Q: The target is a type II toxin-antitoxin system PemK/MazF family toxin from the Bacillus cereus group: MTTFSANNQDFTKSIGEIWLMKVAFIDNPSQVKVRPVVMVSENEVYELEIQVTPITTQATRDPYDVKIEDWRGAGLRAPSVARTFKTFPTVKGKLIKPLGKLASEDLHKILLACQRKHNIPGLVD

The starting nanobody, numbered sequentially rather than by an antibody scheme, is: QLQLVESGGGLVQAGGSMRLSCAASRNLTFSYMGWHRQAPGKQRELVAKIFLDKTEYADSVKGRFTISRDNTKNTVYLQMNSLKVEDTAVYYCAARYLLGTRLYWGQGTQVTVSS

This is the structural model for those sequences.
Amino acid sequence: MTTFSANNQDFTKSIGEIWLMKVAFIDNPSQVKVRPVVMVSENEVYELEIQVTPITTQATRDPYDVKIEDWRGAGLRAPSVARTFKTFPTVKGKLIKPLGKLASEDLHKILLACQRKHNIPGLVD
Amino acid sequence: QLQLVESGGGLVQAGGSMRLSCAASRNLTFSYMGWHRQAPGKQRELVAKIFLDKTEYADSVKGRFTISRDNTKNTVYLQMNSLKVEDTAVYYCAARYLLGTRLYWGQGTQVTVSS
């Protein structure tokens, strides 16, 4: 069995990595395309389950889309947008091929957009 | 499972300083971390929180308390200066994964400020 991170130290080092994976379209589930995704979170309970944000070369469509400024340094072939509202859970075994890793500034913008989607409570209970 | 262990509490004179530490069993670089406190007979309240490079403080501690973290040690800190008797409480470390729904708590550390 191959784990996503061979380093058992921490899974956080994989956050920001860009991989290709097969993604089914919601509007047409029989249509599956290989698209880049970026790992934005790990699952606290199921170590092999991860959260990924799809990346597209299409123009921004909503306020939470994040333009990737250093797409070349990240291993992408063209100017690209992270669609943070489309973030979804998957498993490491569905990742096909690594492309690269986001620059810190791009990653932080994407993580902040993801955090806005989920209202993080300041108080418990 | 994520575990949080607070340390550094104790007895301190009013006007003094104290630093709390919270060691996490996993790397929390991209997670919410925060400090809450509960004084006797009161509800637990947020003291400070940190996410990436963004910090937020309760009005009652602003300017006196500083939250920071060392991601290489999986540790978050609360530096408390100019302590007042009303800061007396059990202080709890809290953490939440970016897209998680559960807030994890430490067991707490007592801070007592004497006049």
């Amino acid at each position: 069995m191959t784990t996503f991170s061979a380093n058992n130290q921490d899974f956080t080092k994989s956050i920001g990595e860009i991989w290709l994976m097969k993604v089914a379209f919601i509007d047409n589930p029989s249509q599956v395309k290989v698209r880049p995704v970026v790992m934005v979170s790990e699952n606290e309970v199921y170590e092999l389950e991860i959260q990924v944000t799809p990346i597209t070369t299409q123009a921004t469509r909503d306020p939470y889309d994040v333009k990737i400024e250093d797409w070349r340094g990240a291993g992408l072939r063209a100017p690209s947008v992270a669609r943070t509202f489309k973030t979804f859970p998957t498993v490491k075994g569905k990742l096909i091929k690594p492309l690269g890793k986001l620059a810190s500034e791009d990653l932080h913008k994407i993580l902040l957009a993801c955090q806005r989607k989920h209202n993080i409570p300041g108080l418990v209970d | 499972q994520l575990q949080l262990v607070e340390s550094g509490g104790g007895l301190v004179q009013a006007g003094g300083s104290m630093r709390l530490s919270c060691a996490a069993s996993r790397n929390l670089t991209f997670s919410y971390m925060g400090w809450h406190r509960q004084a006797p007979g009161k509800q637990r309240e947020l003291v400070a929180k940190i996410f990436l490079d963004k910090t937020e403080y309760a009005d009652s501690v602003k300017g006196r308390f500083t939250i920071s973290r060392d991601n290489t040690k999986n540790t978050v800190y609360l530096q408390m200066n100019s302590l007042k008797v009303e800061d007396t409480a059990v202080y709890y470390c809290a953490a939440r994964y970016l897209l998680g729904t559960r807030l994890y708590w430490g067991q707490g550390t007592q801070v007592t400020v004497s006049s």

A: All structures and binding changes here are computational predictions, not observations.

Q: The first trial is F51K, in the binder's CDR2. Is it better, worse or a tie?

A: Far worse, by prediction. F51 rests against target L112 and Q115, while the lysine variant has no reliable pose. A charge probably suits this partly hydrophobic helix surface poorly. The starting design remains the template, the best so far, on which each replacement is made.

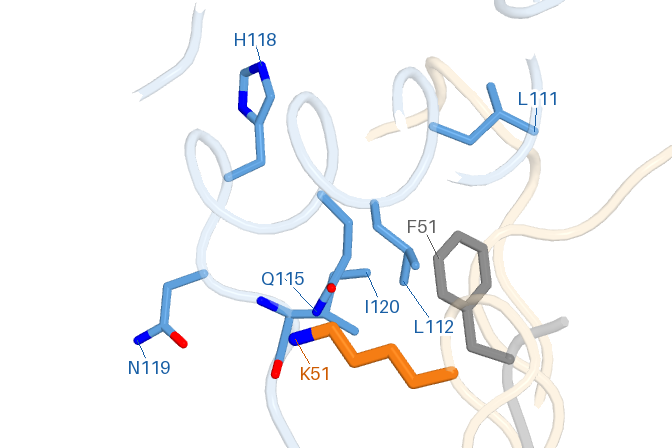
F51K laid onto the template's pose, with the old side chain gray, the new one orange and target residues, including L112 and Q115, blue. Each close-up shows one of several predicted models, with close polar atoms joined by dashes; a bond that most other predictions lack is treated as absent in the text.

Q: Does Y97K, in CDR3, retain, exceed or fall short of the template's binding?

A: It is predicted to fall short. Lysine touches target E44 as tyrosine does, but forms no salt bridge, and binder F51 loses contact with target Q115. The broad ring may serve this loop better than an opposite charge.

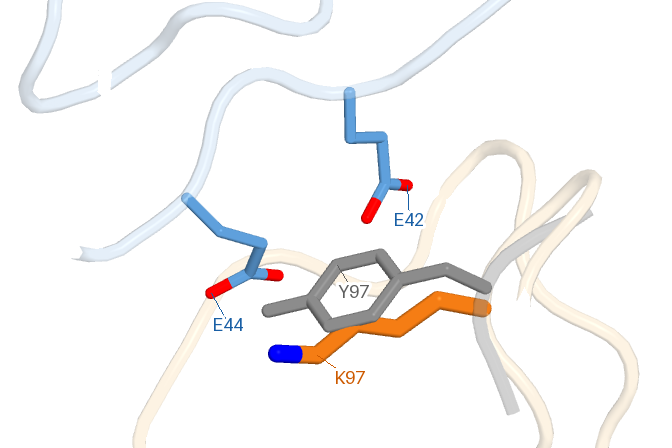
Y97K beside target E42 and E44.

Q: Does R96Y, also in CDR3, reduce binding?

A: Yes, predicted binding drops. R96 lies against target I120, and the tyrosine variant cannot be placed with confidence, so the contacts leave the cause unclear.

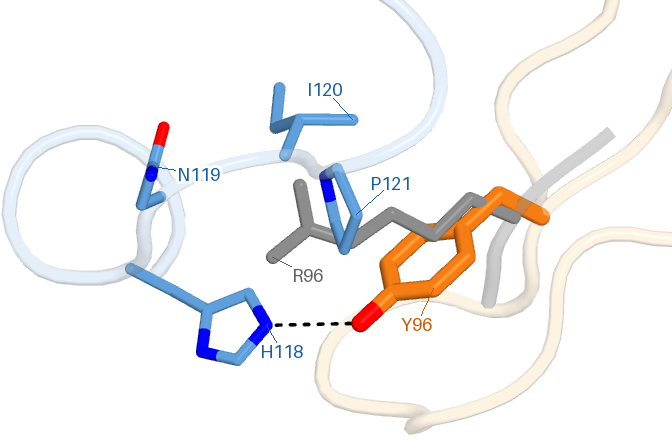
R96Y near target I120 and P121.

Q: How would you tag F51D: better, worse or tie?

A: Far worse, as modelled. Aspartate substitutes a short, charged group for the ring covering target L112 and Q115, and no dependable pose emerges. Like lysine, it is probably costly to pull out of water here.

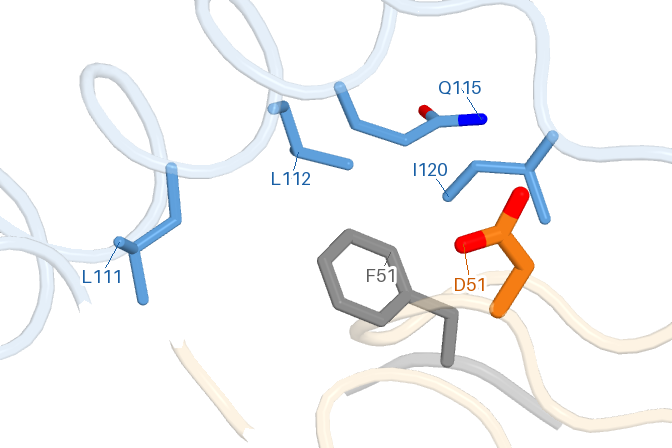
F51D laid onto the template's pose, near target L112 and Q115.

Q: Where does L52S, in CDR2, stand against the template?

A: Its computed binding falls far short. L52 nestles against H108, L111 and L112 on the target helix. Serine, whose placement is uncertain, is probably too small and polar to cover that patch.

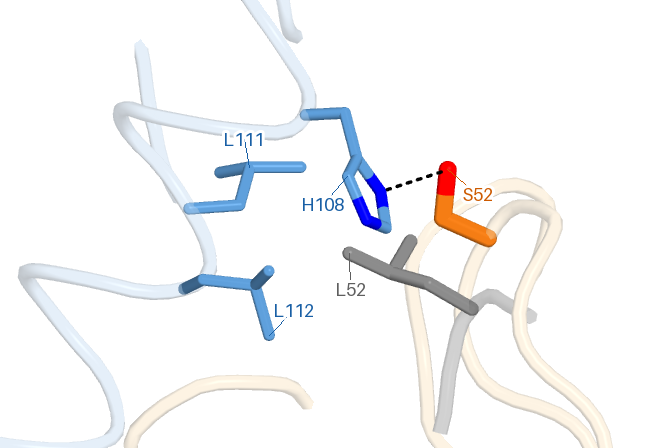
L52S with target H108, L111 and L112.

Q: Does F51I weaken binding?

A: Yes, the predicted loss is large. No trustworthy pose shows isoleucine taking over the contacts with target L112 and Q115. Since it is also hydrophobic, the flat ring's shape or size seems to matter.

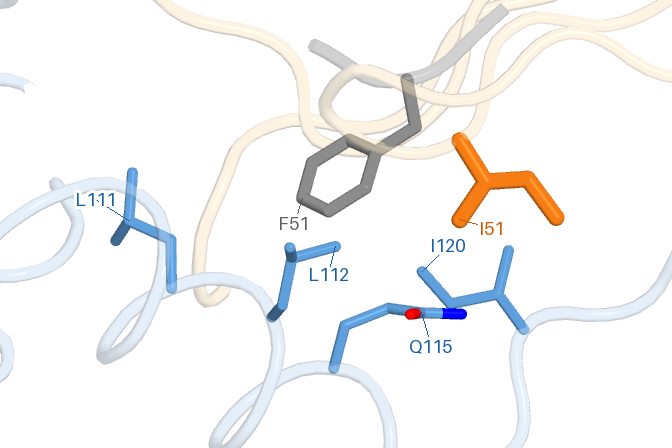
F51I laid onto the template's pose, beside target L112 and Q115.

Q: Is N27Q, in CDR1, better, worse or level?

A: Worse, in the prediction. N27 touches target T12. Glutamine keeps the amide on a longer arm, but its pose is too uncertain to explain the loss.

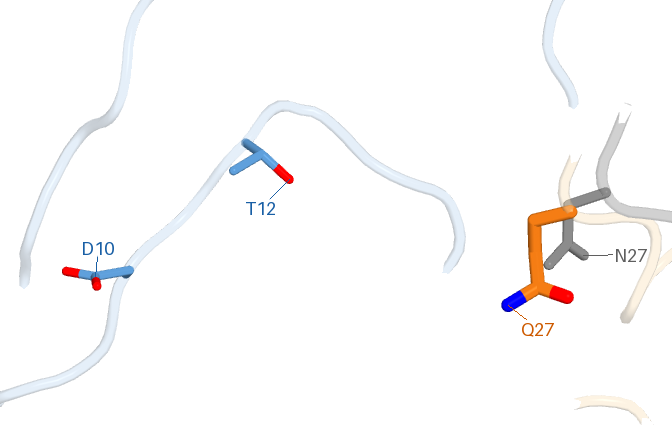
N27Q near target D10 and T12.

Q: Does F30Y, in CDR1, match, exceed or trail the template?

A: It exceeds it in predicted binding and becomes the template. Tyrosine keeps the ring's hydrophobic contacts with target I15, L107 and L111, but gives up T12. Elsewhere, binder H36 and R96 gain hydrogen bonds to the target backbone at L123 and G122, respectively. Binder Y32 also reaches target G122, while binder F51 leaves target Q115. The benefit may therefore be indirect, through a closer fit to the target's C-terminal tail.

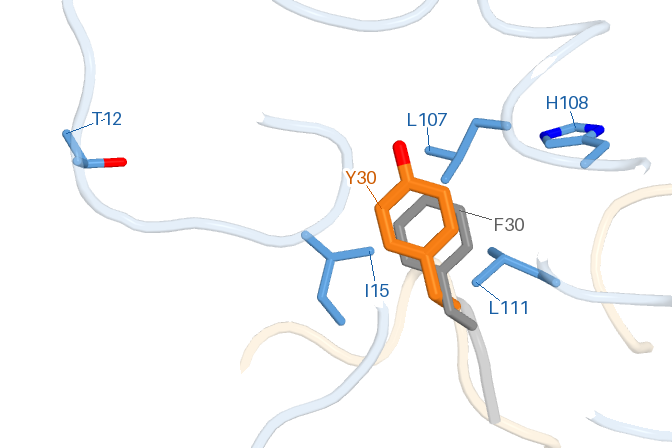
F30Y among target T12, I15, L107 and L111.

Q: Does L52Q reduce binding on this template?

A: Yes, sharply, according to the model. Leucine's fit against target H108, L111 and L112 gives way to an uncertain pose. Glutamine is larger than serine and also fares poorly, suggesting a need for nonpolar surface.

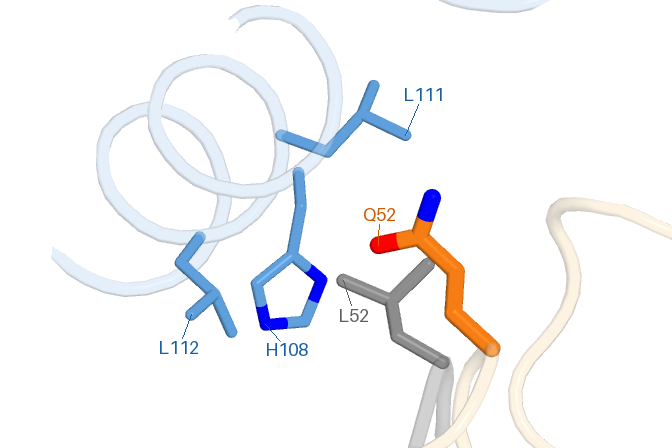
L52Q beside target H108, L111 and L112.

Q: Better, worse or tie for Y30M?

A: Far worse, as computed. Y30 sits against target I15, L107 and L111, whereas the methionine variant has no convincing placement. A flexible hydrophobic chain apparently cannot stand in for a rigid ring.

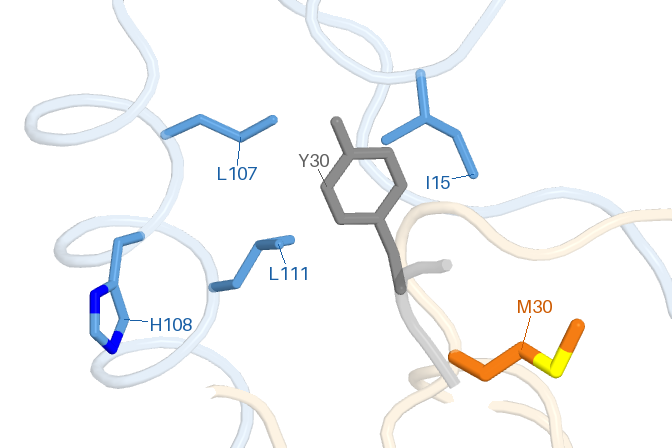
Y30M with target I15, L107 and L111.

Q: Does L99F, in CDR3, retain, exceed or fall short of the template's binding?

A: It is predicted to exceed it. Leucine meets target S41, Q51 and H118, and phenylalanine keeps these while adding V40, T87 and C114. The larger side chain seems to fill a pocket more completely. L99F joins F30Y in the template.

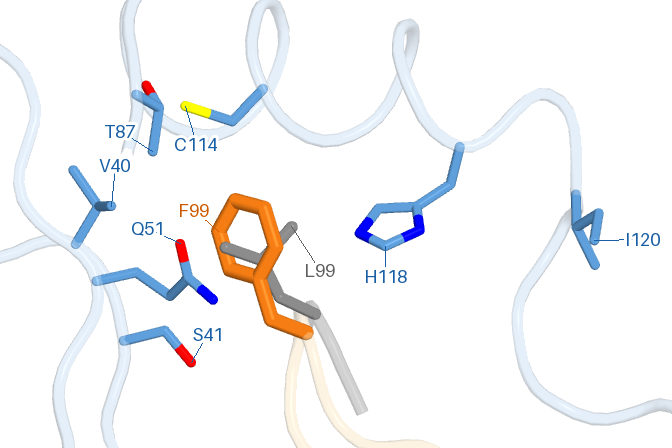
L99F amid target V40, S41, Q51, T87, C114 and H118.

Q: With those replacements in place, does F51I lower binding?

A: Yes, the predicted drop is again large. F51 contacts target L112 and Q115, and isoleucine still yields no reliable pose. Gains elsewhere do not seem to make this ring dispensable.

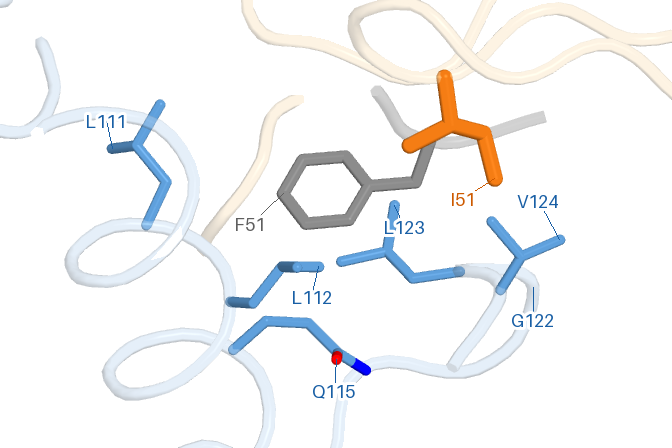
F51I near target L112, Q115 and L123.

Q: Which tag fits Y32D, in CDR1: better, worse or tie?

A: Roughly a tie in predicted binding, so the template keeps Y32. Both side chains hydrogen-bond to target Q115 and touch G122 and L123, although aspartate loses the packing against Q115. The shared contacts may be enough without a ring.

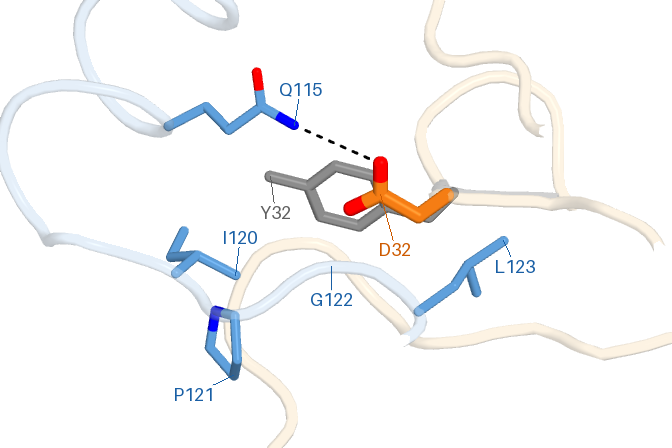
Y32D beside target Q115, G122 and L123.

Q: How does F99Q compare with the template?

A: Its modelled binding falls far short. Glutamine keeps target S41 and Q51 but loses V40, T87, C114 and H118. Binder Y32 also parts from target G122, and binder R96 loses a salt bridge to target D125. A flexible amide probably fills this pocket poorly.

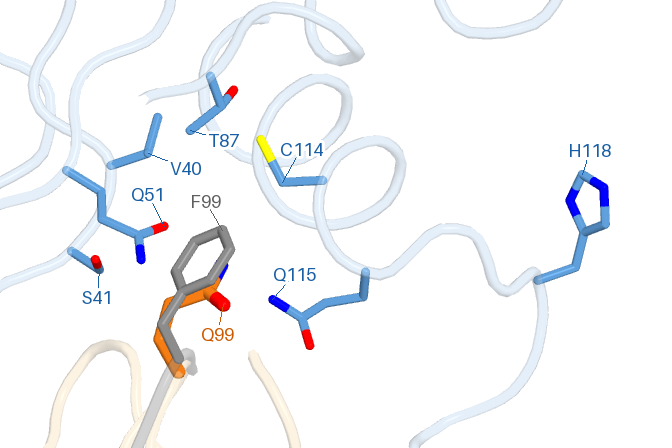
F99Q among target V40, S41, Q51, C114 and H118.

Q: Does F99Y reduce binding?

A: No, it increases predicted binding, and Y99 enters the template. The ring still meets target V40, S41, Q51, C114 and H118, trades T87 for I120, and gains a hydrogen bond to H118. Pairing aromatic bulk with a polar tip plausibly explains the gain, though other contacts change too. Binder R26 forms a salt bridge with target E44, and binder R96 and Y97 reach target P121 and N43, respectively. Target Q115 loses its hydrogen bond with binder Y32 and its contact with binder L98.

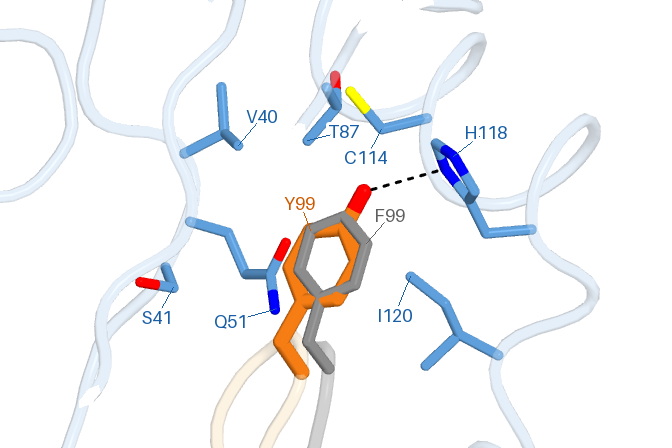
F99Y with target V40, Q51, C114, H118 and I120.

Q: Is Y99A better, worse or a tie?

A: Far worse, by prediction. Alanine touches only target Q51, giving up the rest of the pocket and the hydrogen bond. The pose shifts: binder R26 switches its salt bridge from target E44 to E47, binder Y32 leaves target I120 and G122, and binder L98 regains target Q115. This suggests that the ring helps anchor the whole nanobody.

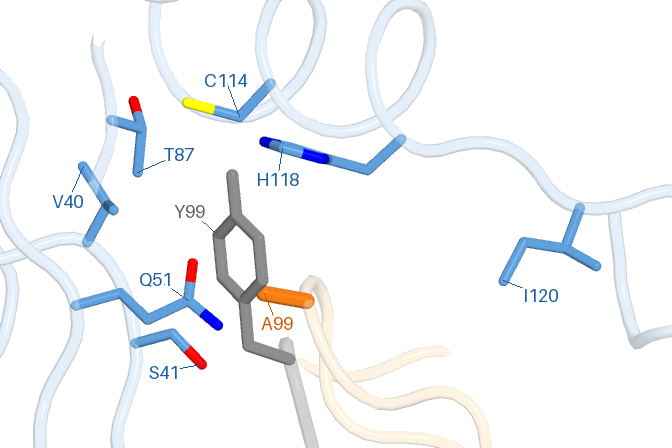
Y99A amid target V40, Q51, C114 and H118.

Q: Does Y97L keep, exceed or fall short of the template's binding?

A: It is expected to fall short. Y97 spans target E42, N43 and E44, but leucine reaches only E42, and binder L2 loses its backbone hydrogen bond to target E44. As with lysine, the missing ring is a plausible cause.

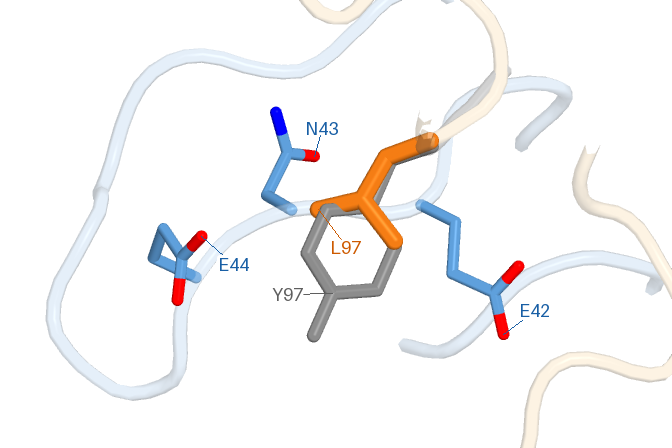
Y97L alongside target E42, N43 and E44.

Q: Which design ranks best overall?

A: The one carrying F30Y and L99Y, predicted to bind far better than the start: QLQLVESGGGLVQAGGSMRLSCAASRNLTYSYMGWHRQAPGKQRELVAKIFLDKTEYADSVKGRFTISRDNTKNTVYLQMNSLKVEDTAVYYCAARYLYGTRLYWGQGTQVTVSS

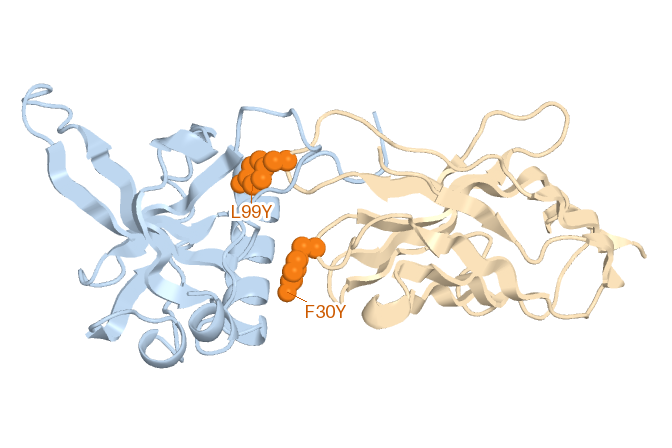
The final complex, with the target pale blue, the binder pale orange and side chains differing from the start as orange spheres.

Q: What does this target want from a binder?

A: The predictions favor aromatic rings at binder positions 30, 51 and 99. Tyrosine does best of those tried at 30, against target I15, L107 and L111, and at 99, where it fills the pocket and hydrogen-bonds to target H118. Binder F51 and L52 supply hydrophobic cover for the target helix around L112.

Along the target's loops, the predictions favor keeping binder N27, R96 at the C-terminal tail, and Y97 across target E42 to E44, while binder position 32 tolerates aspartate. They argue against charged side chains or isoleucine at 51, polar ones at 52, methionine at 30, and small or flexible polar ones at 99.